# Fitting a nanobody to an SMI1/KNR4 family protein

Let's begin with the surface our nanobody covers. It belongs to an SMI1/KNR4 family protein from Pseudomonadota, and it brings together a glutamate-rich helical stretch, a few strands, and loops whose backbone is open to hydrogen bonding.

Here is the target: MNIKSISGVAEINKGATQNELISLEVQLGNSIPSEYRTLLENANGFALKNGLIVYPTAEIFERNETFEVTEYAPGYLAIGDDSGGRAILISIEGNGVYLVDQGSMDPDEFELLSPTLSDWILQGCKLV

And here is the starting nanobody: EVQLVESGGGVVQPGGSLRLSCAASGFTFSGFRMSWVRQAPGKGPEWVSSIMASGSLKLYADSVKGRFTISRDNSKNTLYLQMNSLRPEDTALYYCAKEANRRRGEEGYSSQGTLVTVSS

The two are predicted to dock like this:
């Protein structure tokens, strides 16, 4: 995954260490999907000028608690937001990158952004 | 009751430095993204910088990159903005903002602001 080649990158953190990834998985109580692990190894959080934020490992557990993802969208993980009240989700055991209103957090309202995380990154993290 | 109280504003010459502070109370400070916003005389609000809840990602407007540094101390419930190499166009009312939590119905909140004037 090449985050620096995305148009409109505002900020990129260095990649996550193995200790940071292990700590995340312990906090979550699950392994994270391999594509998501690869993303975090390339950049431990980044932001685009359009307001997209992809969370660093240190923020992921707290953001998912704040959005109540486990309760309202079990099997999904919030990995970012658009800075405008919508969350970016991935499936823990499936594929797909989704967009949802933070207030609803309702799987019936998920909008598919991309069939895979790798494709979403390749396409420049589009939000429509 | 949410309160955000900023301090550290004042008058400085071009090239000078100021450090703004924003003291928070009435909410769990460590659970919220925080931002600095400024409003120059006769202009609309301009986002300056944001910092994630743990401080692990920091974001800056292009106009301040390399000159301003956002930070937070979650043990003191305080947000900071270190402003270096100040320019006349940095003159504005600076205020801090707490993100909304739409999931739990918590409103966003902005402080009243502290004036920064950069002039000879």
């Amino acid at each position: 995954m090449n985050i620096k080649s995305i148009s409109g990158v505002a900020e990129i953190n260095k990649g996550a260490t193995q200790n940071e990834l292990i700590s995340l998985e312990v906090q979550l109580g699950n392994s994270i999907p391999s594509e998501y692990r690869t993303l975090l190894e390339n950049a431990n959080g980044f932001a685009l000028k359009n307001g997209l934020i992809v969370y660093p490992t240190a923020e992921i557990f707290e953001r998912n608690e704040t959005f109540e993802v486990t309760e309202y969208a079990p099997g999904y993980l919030a990995i970012g937001d658009d800075s405008g009240g919508r969350a970016i989700l991935i499936s823990i055991e499936g594929n797909g990158v989704y967009l949802v209103d933070q207030g609803s957090m309702d799987p019936d309202e998920f909008e598919l952004l991309s069939p895979t995380l790798s494709d979403w990154i390749l396409q420049g993290c589009k939000l429509v | 009751e949410v309160q955000l109280v900023e301090s550290g504003g004042g008058v400085v010459q071009p090239g000078g430095s100021l450090r703004l502070s924003c003291a928070a109370s009435g909410f769990t400070f460590s659970g919220f993204r925080m931002s600095w916003v400024r409003q120059a005389p006769g202009k609309g609000p301009e986002w300056v910088s944001s910092i994630m809840a743990s401080g692990s990602l920091k974001l800056y407007a292009d106009s301040v990159k390399g000159r301003f540094t956002i930070s937070r101390d979650n043990s003191k419930n305080t947000l900071y903005l270190q402003m270096n190499s100040l320019r006349p166009e940095d003159t504005a009312l600076y205020y801090c903002a707490k993100e909304a939590n739409r999931r739990r119905g918590e409103e966003g909140y902005s402080s009243q602001g502290t004036l920064v004037t950069v002039s000879s």

The structures and every shift in binding come from computation, with no measurement to confirm them. Each candidate is built on the best design so far, the incumbent. Numbering is sequential along each chain, not an antibody scheme, and residues are the nanobody's unless I assign them to the target.

## 1. S56F and N101T

Together, S56F and N101T are predicted to impair binding severely. In the incumbent, S56 rests against target P56 and hydrogen-bonds to target N13 and E59, while N101 only grazes target T66. The candidate cannot be placed reliably on the target. Phenylalanine may be too bulky here, but we cannot separate the two mutations.

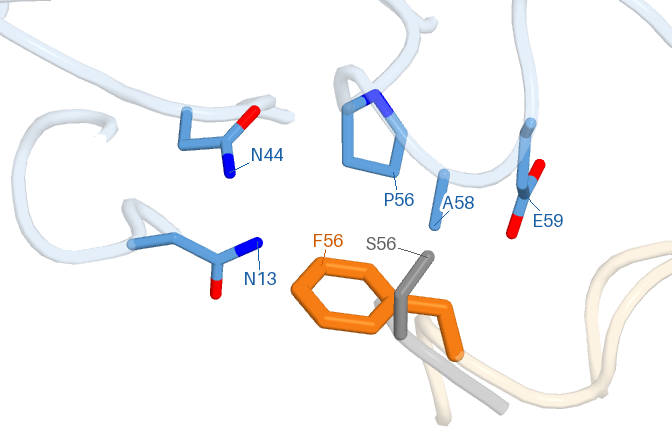
S56F near target N13, P56 and E59, with the old side chain gray, the new one orange and target residues blue. The close-ups each come from a single predicted structure, whose polar contacts are dashed; only those that persist from model to model count as bonds in the text.

## 2. R102Y

With R102Y, predicted affinity rises. Arginine makes a salt bridge to target D101 and a hydrogen bond to the backbone of target G85. Tyrosine instead lies against target G84, G85 and Q102, and neighboring R103 gains hydrogen bonds to the target backbone at F67 and Q102. Glycines leave a flat surface that plausibly suits a ring. We carry Y102 forward.

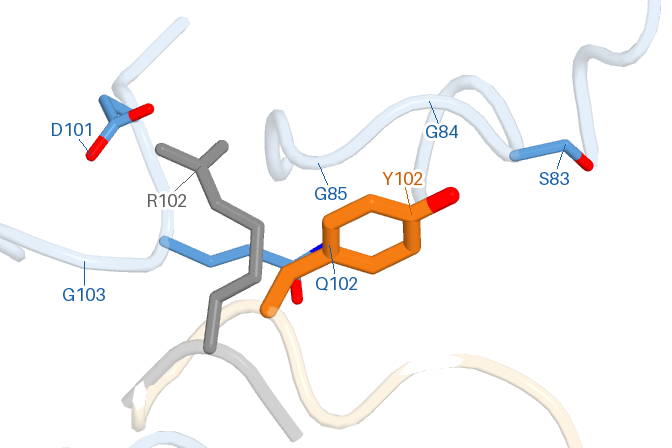
R102Y beside target G84, G85, D101 and Q102.

## 3. G55R and S56M

Pairing G55R with S56M is expected to reduce affinity sharply. G55 brushes target E59, but arginine finds no lasting partner. Methionine keeps serine's contacts with target N13 and P56 and drops its hydrogen bond to target E59. Perhaps this loop struggles to accommodate long side chains.

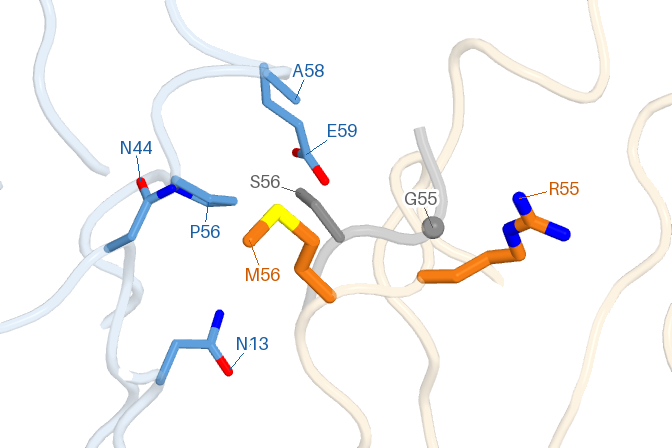
G55R and S56M near target N13, P56 and E59.

## 4. M52A

M52A is predicted to destabilize the complex. Methionine spans target I53, Y55 and E59, whereas alanine reaches only the glutamate. The likely cost is leaving a hydrophobic patch less well covered.

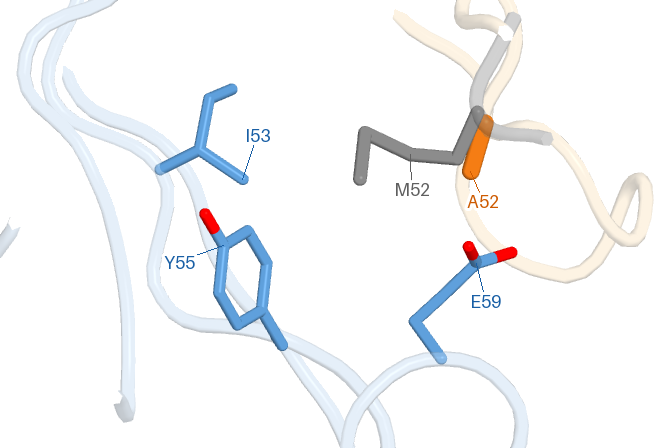
M52A with target I53, Y55 and E59.

## 5. G31Y and E99Y

When we combine G31Y and E99Y, predicted affinity falls steeply. Both original residues hold target R63, G31 through a backbone hydrogen bond and E99 through a salt bridge. Now Y31 merely skims target E62 and R63, and Y99 has no persistent contact. Either lost link could contribute.

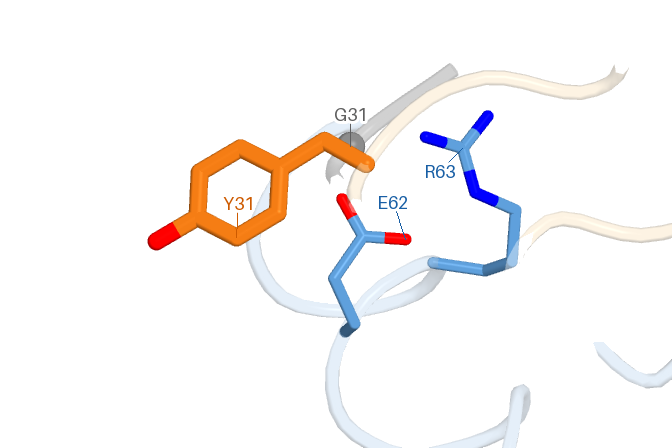
G31Y beside target E62 and R63.

## 6. R33P

R33P leaves predicted affinity about the same. Arginine forms a salt bridge with target D81 and a hydrogen bond with target S83. Proline gives up both and leans on target R63, while A53 gains contacts with target E59 and E62. The gains may offset the losses, and the incumbent stays.

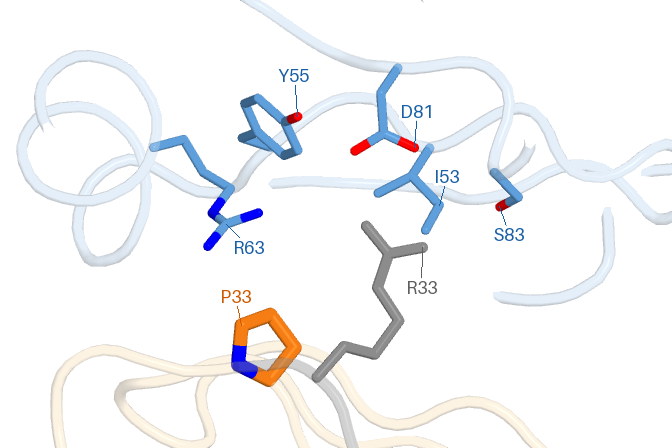
R33P among target R63, D81 and S83.

## 7. A53G

A53G is predicted to improve binding. Alanine and glycine both make only glancing contact with target E59, so the contacts do not explain this. Glycine might let the loop adopt a more comfortable backbone shape. G53 joins Y102 in the incumbent.

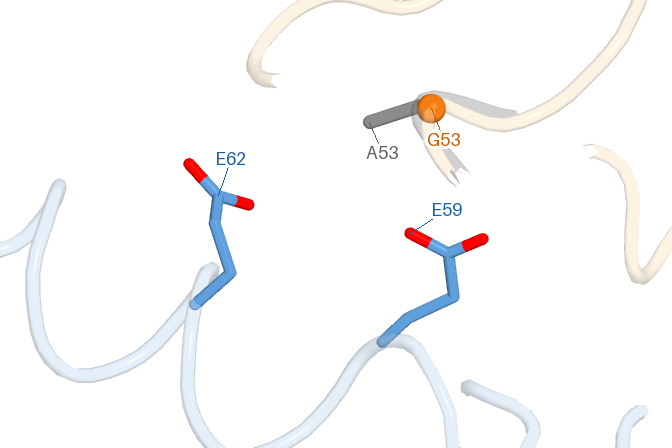
A53G near target E59 and E62.

## 8. M52K and G53M

M52K with G53M is predicted to destabilize the complex greatly. The incumbent's M52 covers target I53, Y55 and E59, and G53 hardly meets the target. No dependable arrangement emerges for the candidate, so we can only suspect the charge placed on a hydrophobic patch, the bulk next door, or both.

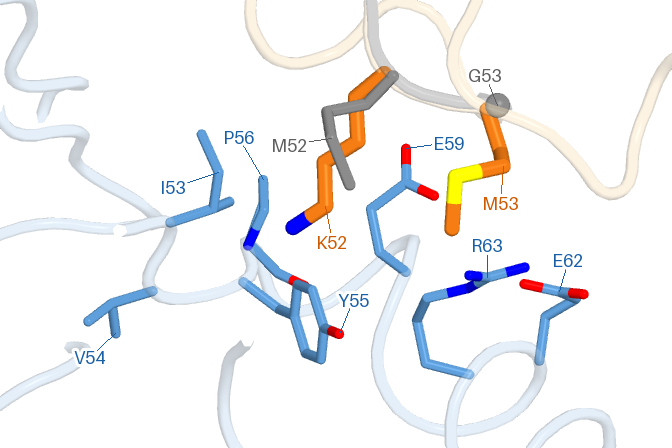
M52K and G53M laid onto the incumbent's pose, near target I53, Y55, E59 and E62.

## 9. S56G and Y102S

Next come S56G and Y102S, which together are expected to reduce affinity substantially. Glycine keeps the backbone hydrogen bond to target N13 but loses target P56 and E59. Serine cannot maintain the ring's contacts with target G84, G85 and Q102, and R104 loses a salt bridge to target E68. Two regions lose contact at once, so we cannot apportion the cost.

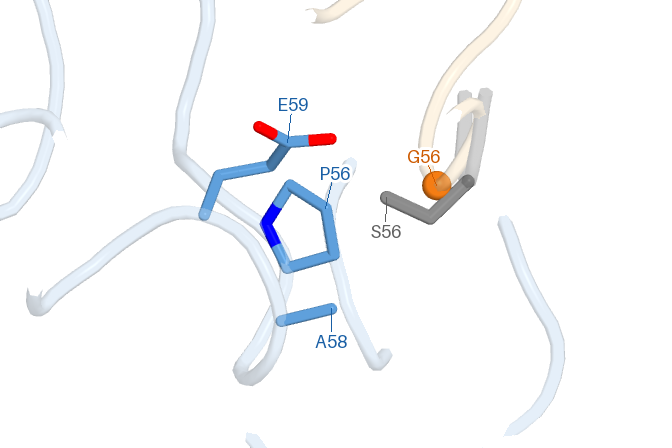
S56G beside target P56, A58 and E59.

## 10. Y102R

Predicted affinity falls with the reversal Y102R. Arginine recovers its salt bridge to target D101, but of the ring's three partners it retains only target G85. R103 also loses the two backbone hydrogen bonds that arrived with tyrosine. This suggests the ring helps partly by positioning its neighbor.

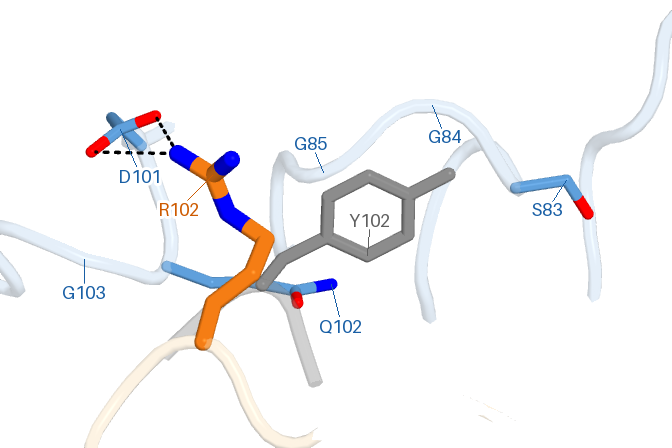
Y102R with target G84, G85, D101 and Q102.

## 11. R103Q

R103Q is predicted to impair binding heavily. Arginine hydrogen-bonds to the target backbone at F67, Q102, G103 and S104, lies along target F67, E68 and Y72, and forms a salt bridge with that glutamate. Shorter, neutral glutamine keeps only the bond to target F67 and packing against target F67 and E68. Reach and charge both appear to matter.

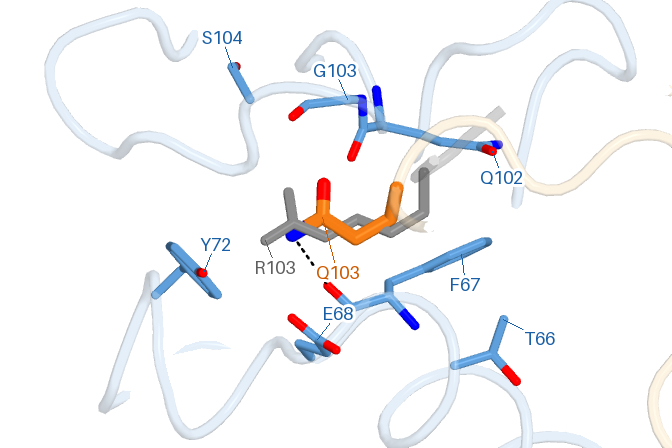
R103Q among target F67, E68, Y72, Q102, G103 and S104.

## 12. R33Y

R33Y is expected to reduce affinity. Tyrosine meets target I53 and R63, but exchanges the salt bridge to target D81 for a hydrogen bond and loses target S83. Remember that proline gives up those polar contacts at no clear cost, so their loss is not the whole explanation. The larger ring may disturb its surroundings, since R103 also loses its hydrogen bond to target F67.

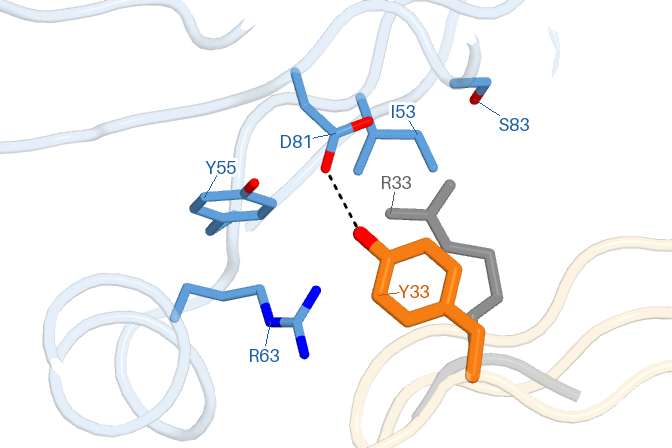
R33Y with target I53, R63, D81 and S83.

## 13. G31N and M52L

Together, G31N and M52L are predicted to stabilize the complex. Asparagine preserves the backbone hydrogen bond to target R63 and adds packing against target E62. Leucine keeps target I53 and E59 but lets go of target Y55. Elsewhere, L57 gains target I53, and D62 loses its salt bridge to target K49. The new packing may outweigh these losses, though neither mutation can be credited alone. Both enter the incumbent.

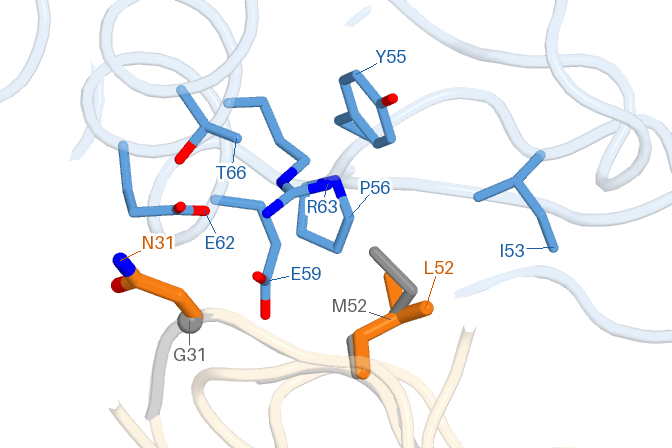
G31N and M52L near target I53, Y55, E59, E62 and R63.

## 14. S56D

With S56D, predicted affinity holds roughly steady. Aspartate retains the backbone hydrogen bond to target N13 and the packing against target P56. Serine's bond to target E59 disappears, so it seems dispensable, or is offset as S54 and L57 reach target A58 and F46, respectively. We keep serine.

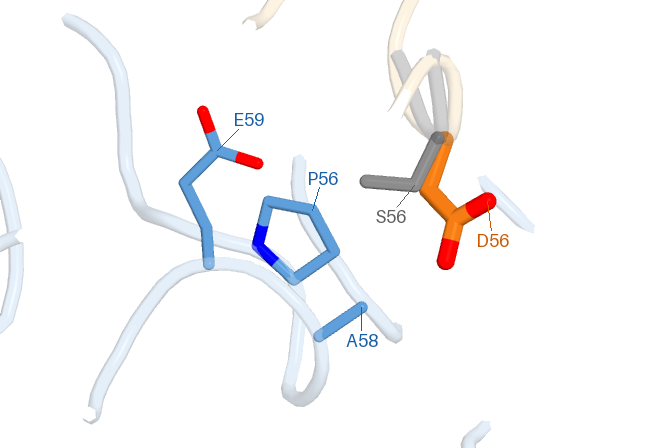
S56D beside target P56, A58 and E59.

## 15. G53K

G53K is predicted to impair binding markedly. Where glycine scarcely touches, lysine packs against target E59 and E62, making a backbone hydrogen bond to the first and a salt bridge to the second. Meanwhile, N31 loses target E62 and L57 loses target P56. Displaced neighbors or backbone strain may cost more than these attractive contacts repay.

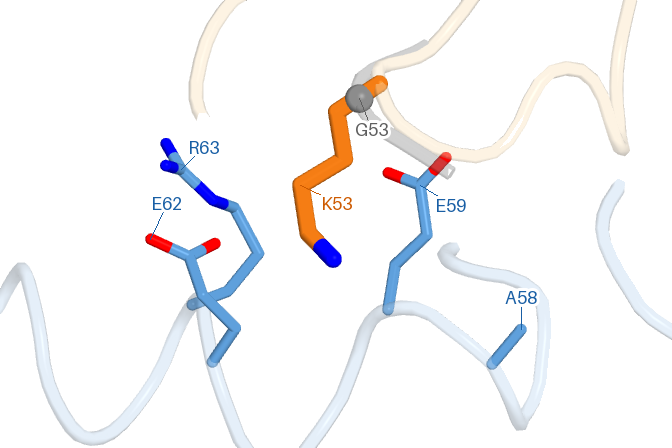
G53K near target E59, E62 and R63.

## What this target wants

The best design is candidate 13, which carries G31N, M52L, A53G and R102Y and is predicted to improve binding greatly over the start.

Here is its sequence: EVQLVESGGGVVQPGGSLRLSCAASGFTFSNFRMSWVRQAPGKGPEWVSSILGSGSLKLYADSVKGRFTISRDNSKNTLYLQMNSLRPEDTALYYCAKEANYRRGEEGYSSQGTLVTVSS

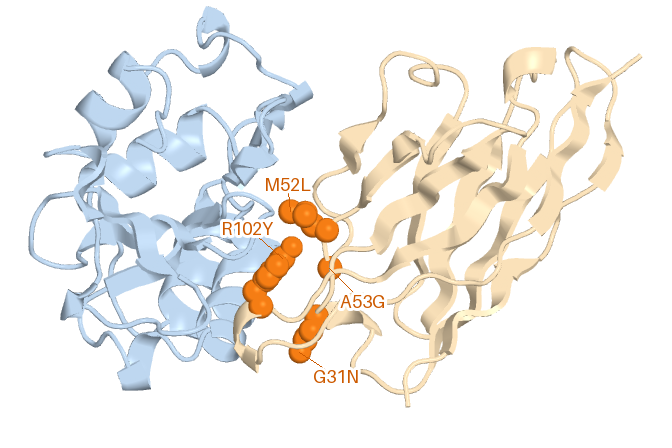
The final complex, with the target pale blue, the nanobody pale orange and the side chains that differ from the start as orange spheres.

So what do the predictions favor? First, arginine at 103, reaching target E68 and several backbone groups, and beside it tyrosine at 102, lying on the target's glycine pair. Second, a sizable hydrophobic residue at 52 against target I53, followed by glycine at 53. Leucine at 52 is favored in company with asparagine at 31, which meets target E62 and R63.

There is more latitude at 56, where serine or aspartate fits against target P56, and at 33, where arginine pairs with target D81 but proline fares similarly.

The predictions disfavor glutamine at 103, alanine at 52, tyrosine at 33 and lysine at 53. Bulky residues at 56 are also suspect, though they appear only in paired mutations. And as positions 53 and 102 suggest, an extra salt bridge is no reason to give up a residue that fits its neighbors.